# Mutating a nanobody against translation initiation factor 1A

The target is translation initiation factor 1A, or possibly one domain of it, a protein that helps ribosomes begin protein synthesis. The site spans several strands, neighbouring loops and part of a helix.

Target sequence: MEIEEIRIRYPEKDEVIGIVEEKLGGAHFRVACTDGKVRLCRIPGAKKRDLWIDLDMVVLVKPWELQPDERGDIVMKYNEQQVRELKRKKLLD

Starting nanobody: QVQLVESGGALVQPGGSLRLSCAASGFTVSKNGIRWYRQAPGKEREWVAGMAKYFSIKSYEDSVKGRFTISRDDARNTVYLQMNSLKPEDTAVYYCNVNLERSYWGQGTQVTVSS

This is the structural model for those sequences.
Amino acid sequence: MEIEEIRIRYPEKDEVIGIVEEKLGGAHFRVACTDGKVRLCRIPGAKKRDLWIDLDMVVLVKPWELQPDERGDIVMKYNEQQVRELKRKKLLD
Amino acid sequence: QVQLVESGGALVQPGGSLRLSCAASGFTVSKNGIRWYRQAPGKEREWVAGMAKYFSIKSYEDSVKGRFTISRDDARNTVYLQMNSLKPEDTAVYYCNVNLERSYWGQGTQVTVSS
């Protein structure tokens, strides 16, 4: 049980999983989200140097309160082990 | 050996339609993010459309939304770009791309939209 348990941050009700589709520069990305929306997302300033994002990475997005269908912040990225767990839980295909 | 081969580019009139194909080998298109880019003469290569890894979400650059559709045929390991309502501004060489251990590109297919 402990060996198979993976520590993972799951989306809260105001969060959504997304896949990075385009790097736009300046820590901005186009993210295709699992709720069917495509958002312009940024890495918040405090995390820019510590959070390296590239195409096809799976990320946790917090949509902005204003323009929640169009904009969001990237909260974290998931590694390969975490992505496998998200797939097992049917949060990804 | 990873290979991408684009085809279907042609000369068409404004308002016309084309379907581009990207035949892939050496990897599975259904398990990877696949993207279309284009490059017009004298311009930088720009992203046009993508089909996300892990999930069947499609995305498009603003100028092509509603006119272009990305799709794939898993049995043929091929990705398509259906281009409708073509404009002279769509004239470019179109490339498909996948990012594995490194970025792979096809040789491109020329689309020309002219009267």

Numbering is sequential along each chain, with no antibody scheme. All structures and effects on binding are a prediction model's presumably reasonable guesses, not measurements. Every mutation is in the nanobody, and each step builds on the best design so far.

## F55→I, N99→Y, S103→N

Nanobody F55 rests on target T34 and D93, N99 grazes target L55 and D56, and S103 has no steady partner. What does replacing them do?

The modelled interface improves, and all three mutations are kept. I55 packs against target I19, A32 and T34, while Y99 hydrogen-bonds to D54 and lies on L55, which N103 grazes. Nanobody Y54 also gains target L92. Better nonpolar packing and the new bond probably share the credit.

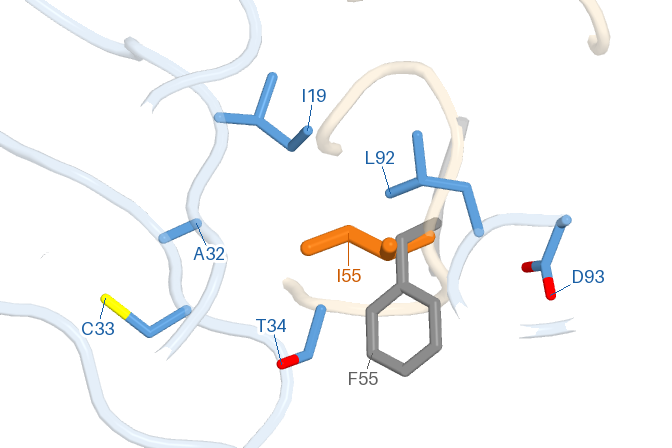
F55→I near target I19, A32 and T34, with old side chains gray, new ones orange and target residues blue. Here and below, any dashes link polar atoms that lie close in one sampled model; only those that persist from model to model count as bonds in the text.

## R35→V, M51→Y, Y54→N, Y99→N

R35 bonds to the target's V20 and E21 backbone and forms salt bridges with E21 and D56. Y54 covers target I19, V58, V83 and L92, Y99 bonds to D54, and M51 grazes E21. What happens when all four change?

The predicted effect is strongly negative, with no reliable placement of the nanobody. Losing a charge partner and two aromatic rings together is a likely cause.

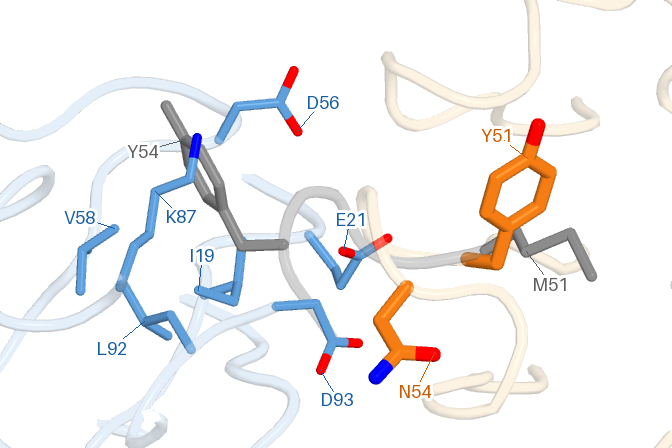
Y54→N and M51→Y overlaid on the earlier pose, near target I19, E21 and V58.

## R35→K, Y54→G, Y99→R

R35 pairs with the target's acids, Y54 covers its nonpolar patch and Y99 meets D54. How do these substitutes fare?

They are predicted to destabilize the complex greatly, leaving its arrangement uncertain. Lysine keeps the charge but offers fewer hydrogen bonds than arginine, and glycine removes a side chain altogether. Either could matter.

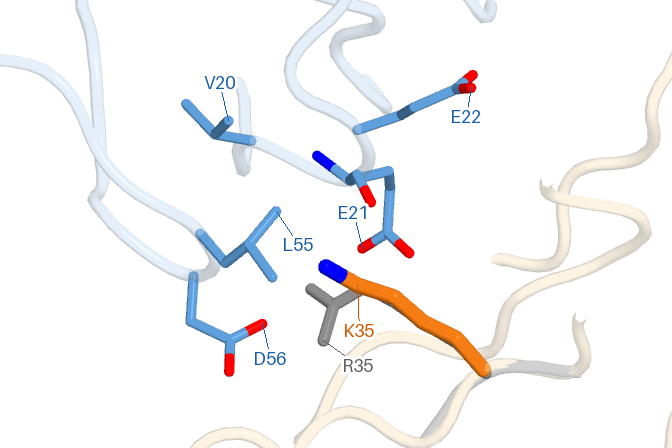
R35→K overlaid on the earlier pose, near target V20, E21 and D56.

## A52→V, I57→Y, Y99→K

A52 brushes target I19, E21 and A32, I57 sits on A32 and G36, and Y99 bonds to D54. What comes of this trio?

It is predicted to impair binding. V52 packs more closely, Y57 bonds to the target's C33 backbone and K99 forms a salt bridge with D54. However, nanobody I55 loses target T34 and S59 loses V38, so the added bulk may displace CDR2.

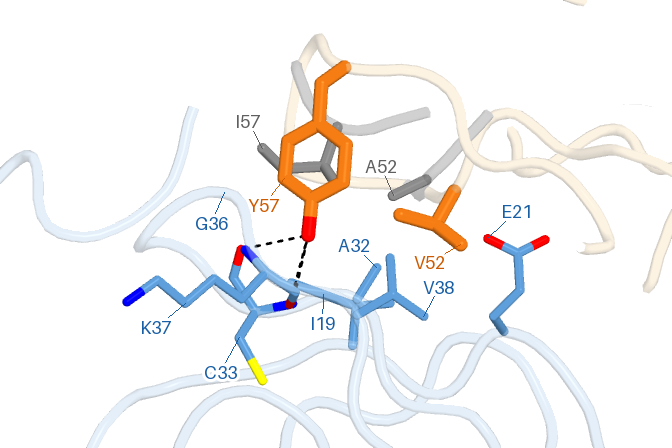
I57→Y and A52→V near target I19, A32 and C33.

## K31→D, K58→I, Y99→R, N103→Q

K31 has no steady partner, K58 grazes target V38, Y99 meets D54 and L55, and N103 grazes L55. How does this step turn out?

The modelled interface deteriorates. Q103 packs on L55 and R99 pairs with D54, but the arginine also nears the target's positive K23. I58 leaves V38, and nanobody Y54 loses target I19, L92 and its backbone bond to D93. These costs may outweigh the salt bridge.

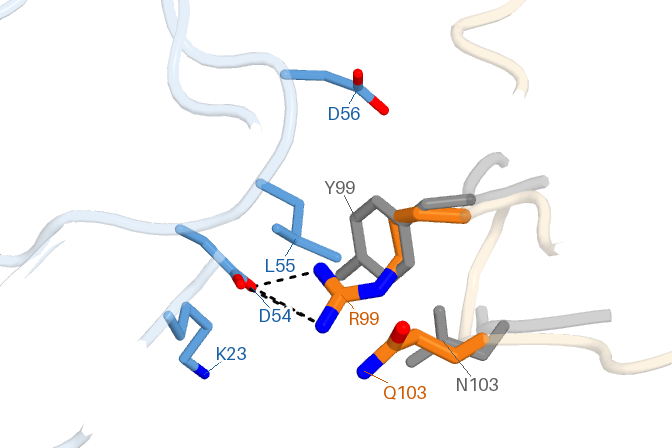
Y99→R and N103→Q near target K23, D54 and L55.

## M51→Q, S59→Y, Y99→F

M51 skims target E21, S59 lies against V38 and Y99 bonds to D54. What is the effect here?

The set is predicted to be very harmful, and no dependable pose emerges. Phenylalanine lacks the hydroxyl that probably serves D54, while tyrosine may be too large beside V38.

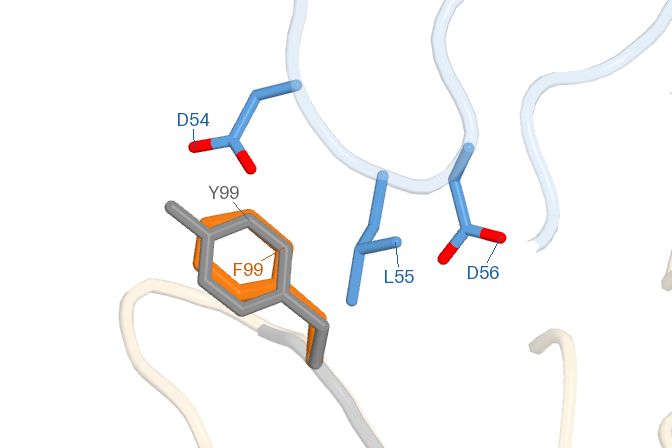
Y99→F overlaid on the earlier pose, near target D54 and L55.

## Y54→M, I55→M, S56→R

Y54 covers the target's nonpolar patch, I55 meets I19, A32 and T34, and S56 grazes D93. What do longer, flexible side chains bring?

They are predicted to impair binding severely, with no trustworthy docking. Methionine is hydrophobic too, so the shape of a ring or branch may count as much as its greasiness.

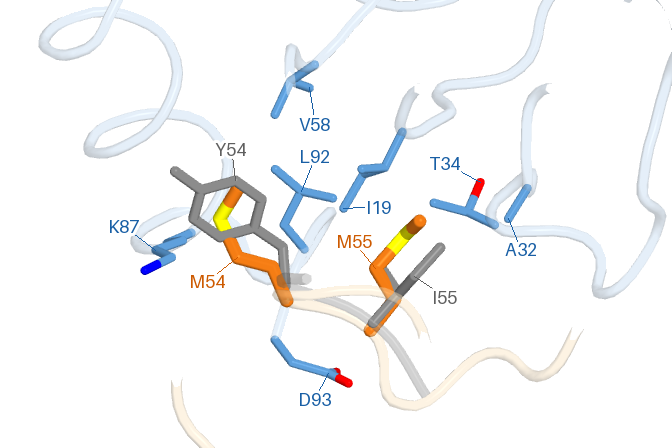
Y54→M and I55→M near target I19, A32 and L92.

## A52→V, K53→N, Y54→H

A52 brushes target I19, E21 and A32, K53 lies against D56, and Y54 spans I19 to L92. How does the complex respond?

The predicted effect is heavily negative, and the pose becomes unclear. Histidine's smaller, more polar ring probably covers the patch poorly, and asparagine removes a positive charge beside D56.

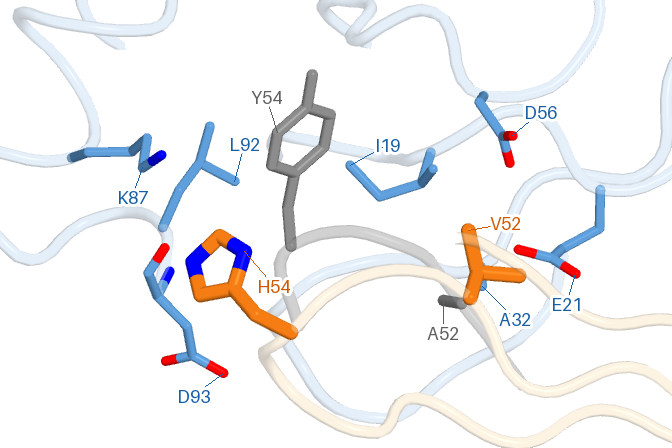
Y54→H and A52→V overlaid on the earlier pose, near target I19, A32 and L92.

## G33→S, I55→F, I57→M

G33 skims target D56, I55 packs on I19, A32 and T34, and I57 on A32 and G36. What if all three grow?

The modelled interface deteriorates sharply, and the nanobody finds no convincing position. The starting design accommodates F55, so crowding from S33 or M57 may contribute.

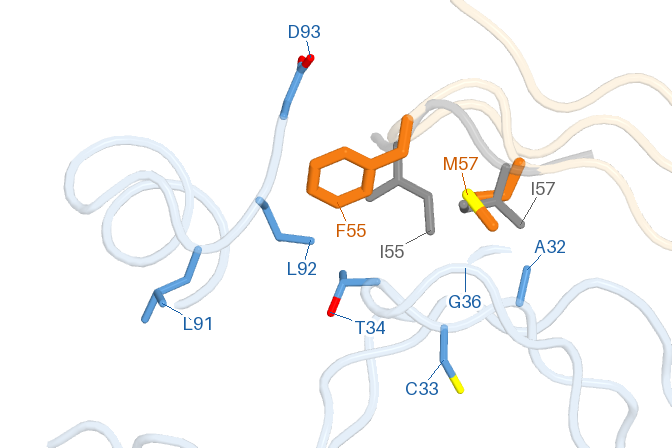
I55→F and I57→M near target A32, T34 and G36.

## I34→M, M51→N, R102→G

I34 and R102 have no steady target partner, and M51 only grazes E21. Do these positions matter?

Together the mutations are predicted to be helpful, and this becomes the best design so far. M34 and N51 merely brush target E21, and G102 has no lasting contact, so the contacts do not explain the gain.

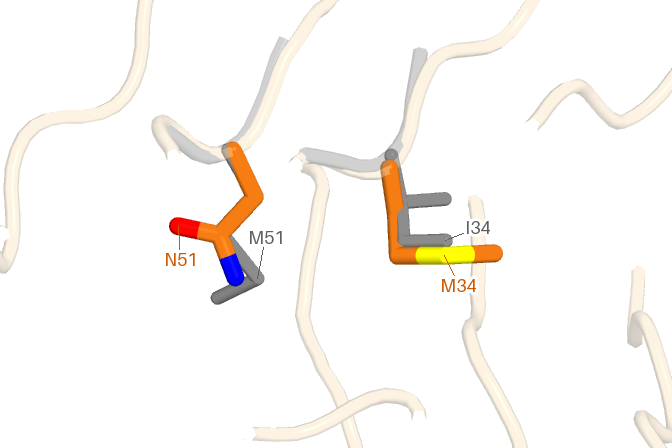
M51→N and I34→M, with no target residue close enough to draw.

## N51→M, K58→L, N103→Q

N51, K58 and N103 lightly touch target E21, V38 and L55, respectively. What does exchanging them do?

The step is predicted to be harmless but no better, and is not kept. Q103 packs more closely on L55, while the other contacts stay light. Restoring M51 without evident cost hints that this position did not drive the previous gain.

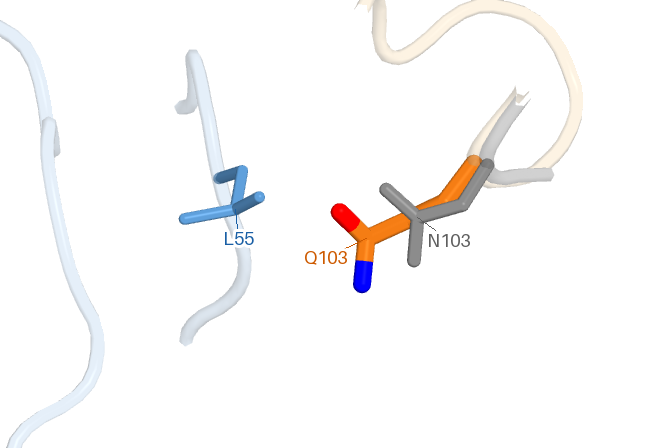
N103→Q beside target L55.

## G33→R, R35→N, K53→N, Y54→Q

G33, R35 and K53 all border target D56, and Y54 now reaches K87 as well as the nonpolar patch. Can the arginine move to position 33 while its neighbours change?

The set is predicted to destabilize the complex severely, with no credible pose. R33 probably cannot recreate the bonds of R35, and glutamine offers little nonpolar surface.

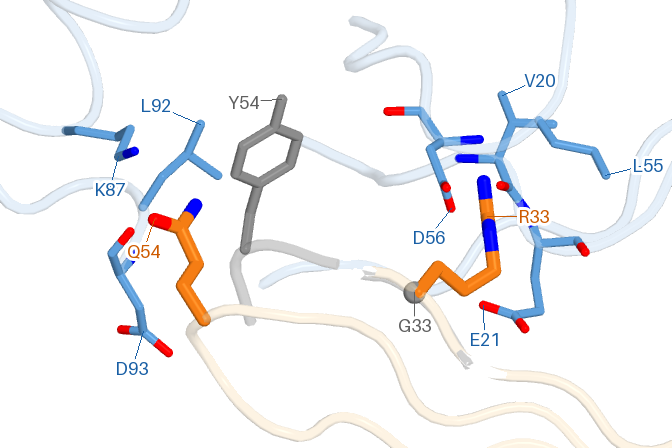
Y54→Q and G33→R overlaid on the earlier pose, near target E21, D56 and L92.

## A52→S, I57→T, K58→E

A52 grazes target E21 and A32, I57 packs on A32 and G36, and K58 skims V38. How does a more polar loop fare?

It is predicted to impair binding greatly. S52 only brushes target I19 and E21, and neither T57 nor E58 holds a steady contact. Threonine's hydroxyl probably suits the nonpolar spot at A32 poorly.

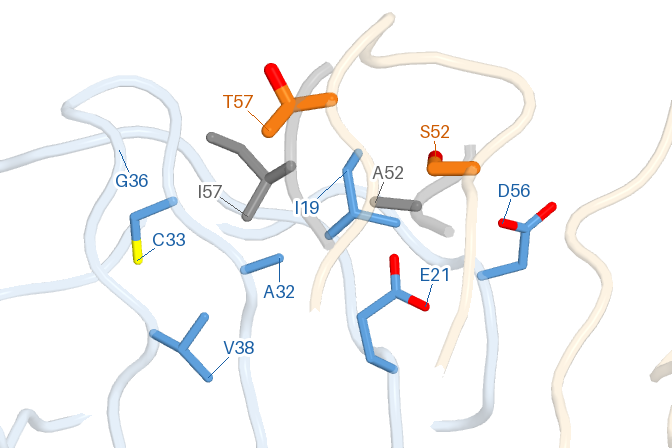
I57→T and A52→S near target I19, A32 and G36.

## K31→D, I57→V, K58→N, E101→G

K31 and E101 have no steady partners, I57 sits on target A32 and G36, and K58 grazes V38. What follows from these four mutations?

The predicted effect is positive, and all four are carried forward. V57 keeps both contacts, N58 still grazes V38, and D31 and G101 stay clear. Valine evidently suffices, but the contacts leave the improvement unexplained.

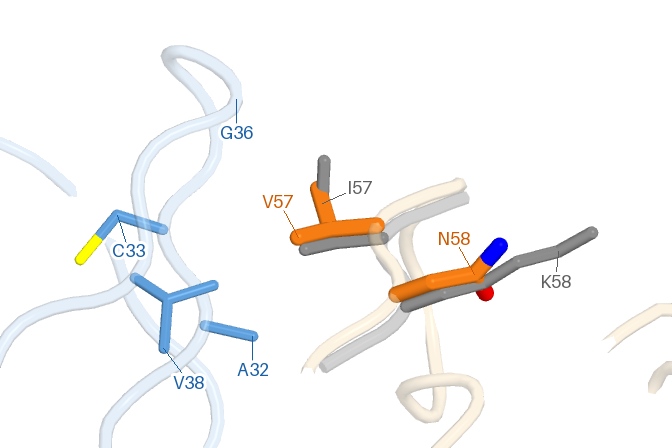
I57→V and K58→N near target A32, G36 and V38.

## R35→F, Y54→S, Y99→F

R35 pairs with target E21 and D56, Y54 covers the nonpolar patch and Y99 bonds to D54. What do these replacements yield?

The modelled interface deteriorates drastically, and the placement is unreliable. Phenylalanine can supply neither the salt bridges nor the hydrogen bond, and serine probably leaves the patch bare.

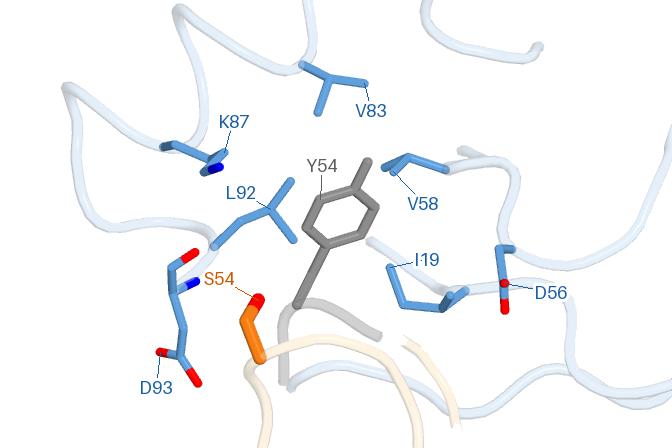
Y54→S overlaid on the earlier pose, near target I19, V58 and L92.

## A52→K, V57→N, N58→L, N103→K

V57 packs on target A32 and G36, while A52 grazes E21 and A32, N58 grazes V38 and N103 grazes L55. What is the result?

The mutations are predicted to be highly harmful, giving no settled pose. Leucine at 58 is tolerated in an earlier step, so a bulky K52 or polar N57 seems a likelier cause.

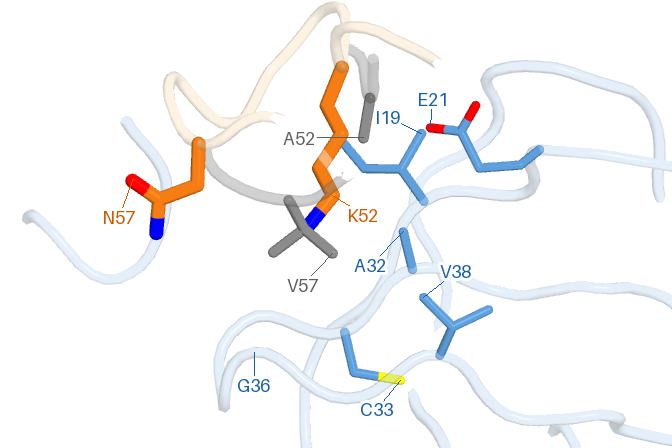
V57→N and A52→K near target E21, A32 and G36.

## V57→I, N58→I, N103→Q

V57 rests on target A32 and G36, N58 skims V38 and N103 skims L55. How do slightly larger residues do?

They are predicted to destabilize the complex. I57 keeps its contacts and Q103 packs on L55, but I58 loses V38. I57 and Q103 both appear in the earlier neutral step, which casts suspicion on I58 without isolating it.

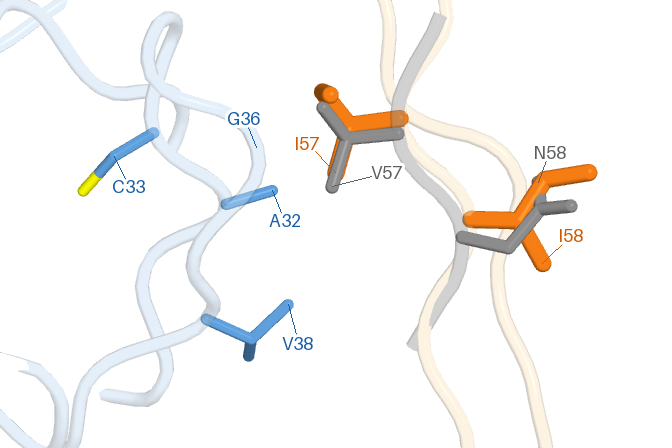
V57→I and N58→I near target A32, G36 and V38.

## The best design and what the target wants

The best design overall combines K31→D, I34→M, M51→N, F55→I, I57→V, K58→N, N99→Y, E101→G, R102→G and S103→N. Its interface is modelled with confidence, and it is predicted to improve binding greatly over the start.

Final nanobody: QVQLVESGGALVQPGGSLRLSCAASGFTVSDNGMRWYRQAPGKEREWVAGNAKYISVNSYEDSVKGRFTISRDDARNTVYLQMNSLKPEDTAVYYCNVYLGGNYWGQGTQVTVSS

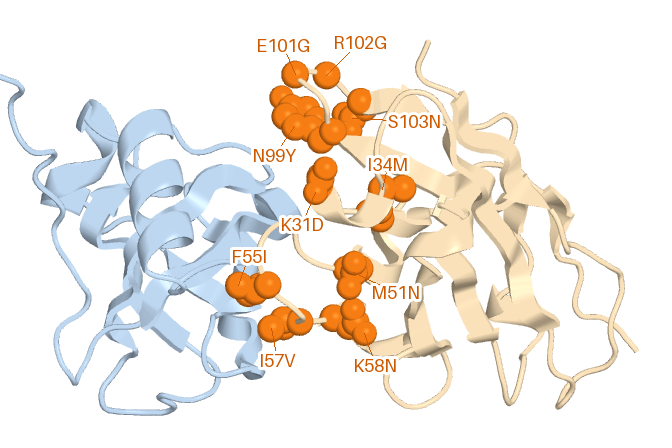
The final complex, with the target pale blue, the nanobody pale orange and mutated side chains as orange spheres.

The predictions favor arginine at nanobody position 35 in CDR1, engaging target V20, E21 and D56. They favor tyrosine at 54 in CDR2, covering target I19, V58, V83, K87 and L92, and at 99 in CDR3, bonding to D54 and packing on L55. Every variant that replaces one of these fares worse, though always alongside other mutations.

Around target A32, the predictions favor compact nonpolar side chains: alanine at 52, isoleucine at 55, and valine or isoleucine at 57. Nanobody W47, K53 and S59 add support against target E21, D56 and V38, respectively. The models argue against bulky or polar residues at 52 and 57, and against trading Y99 for a positive charge, even one that gains a salt bridge.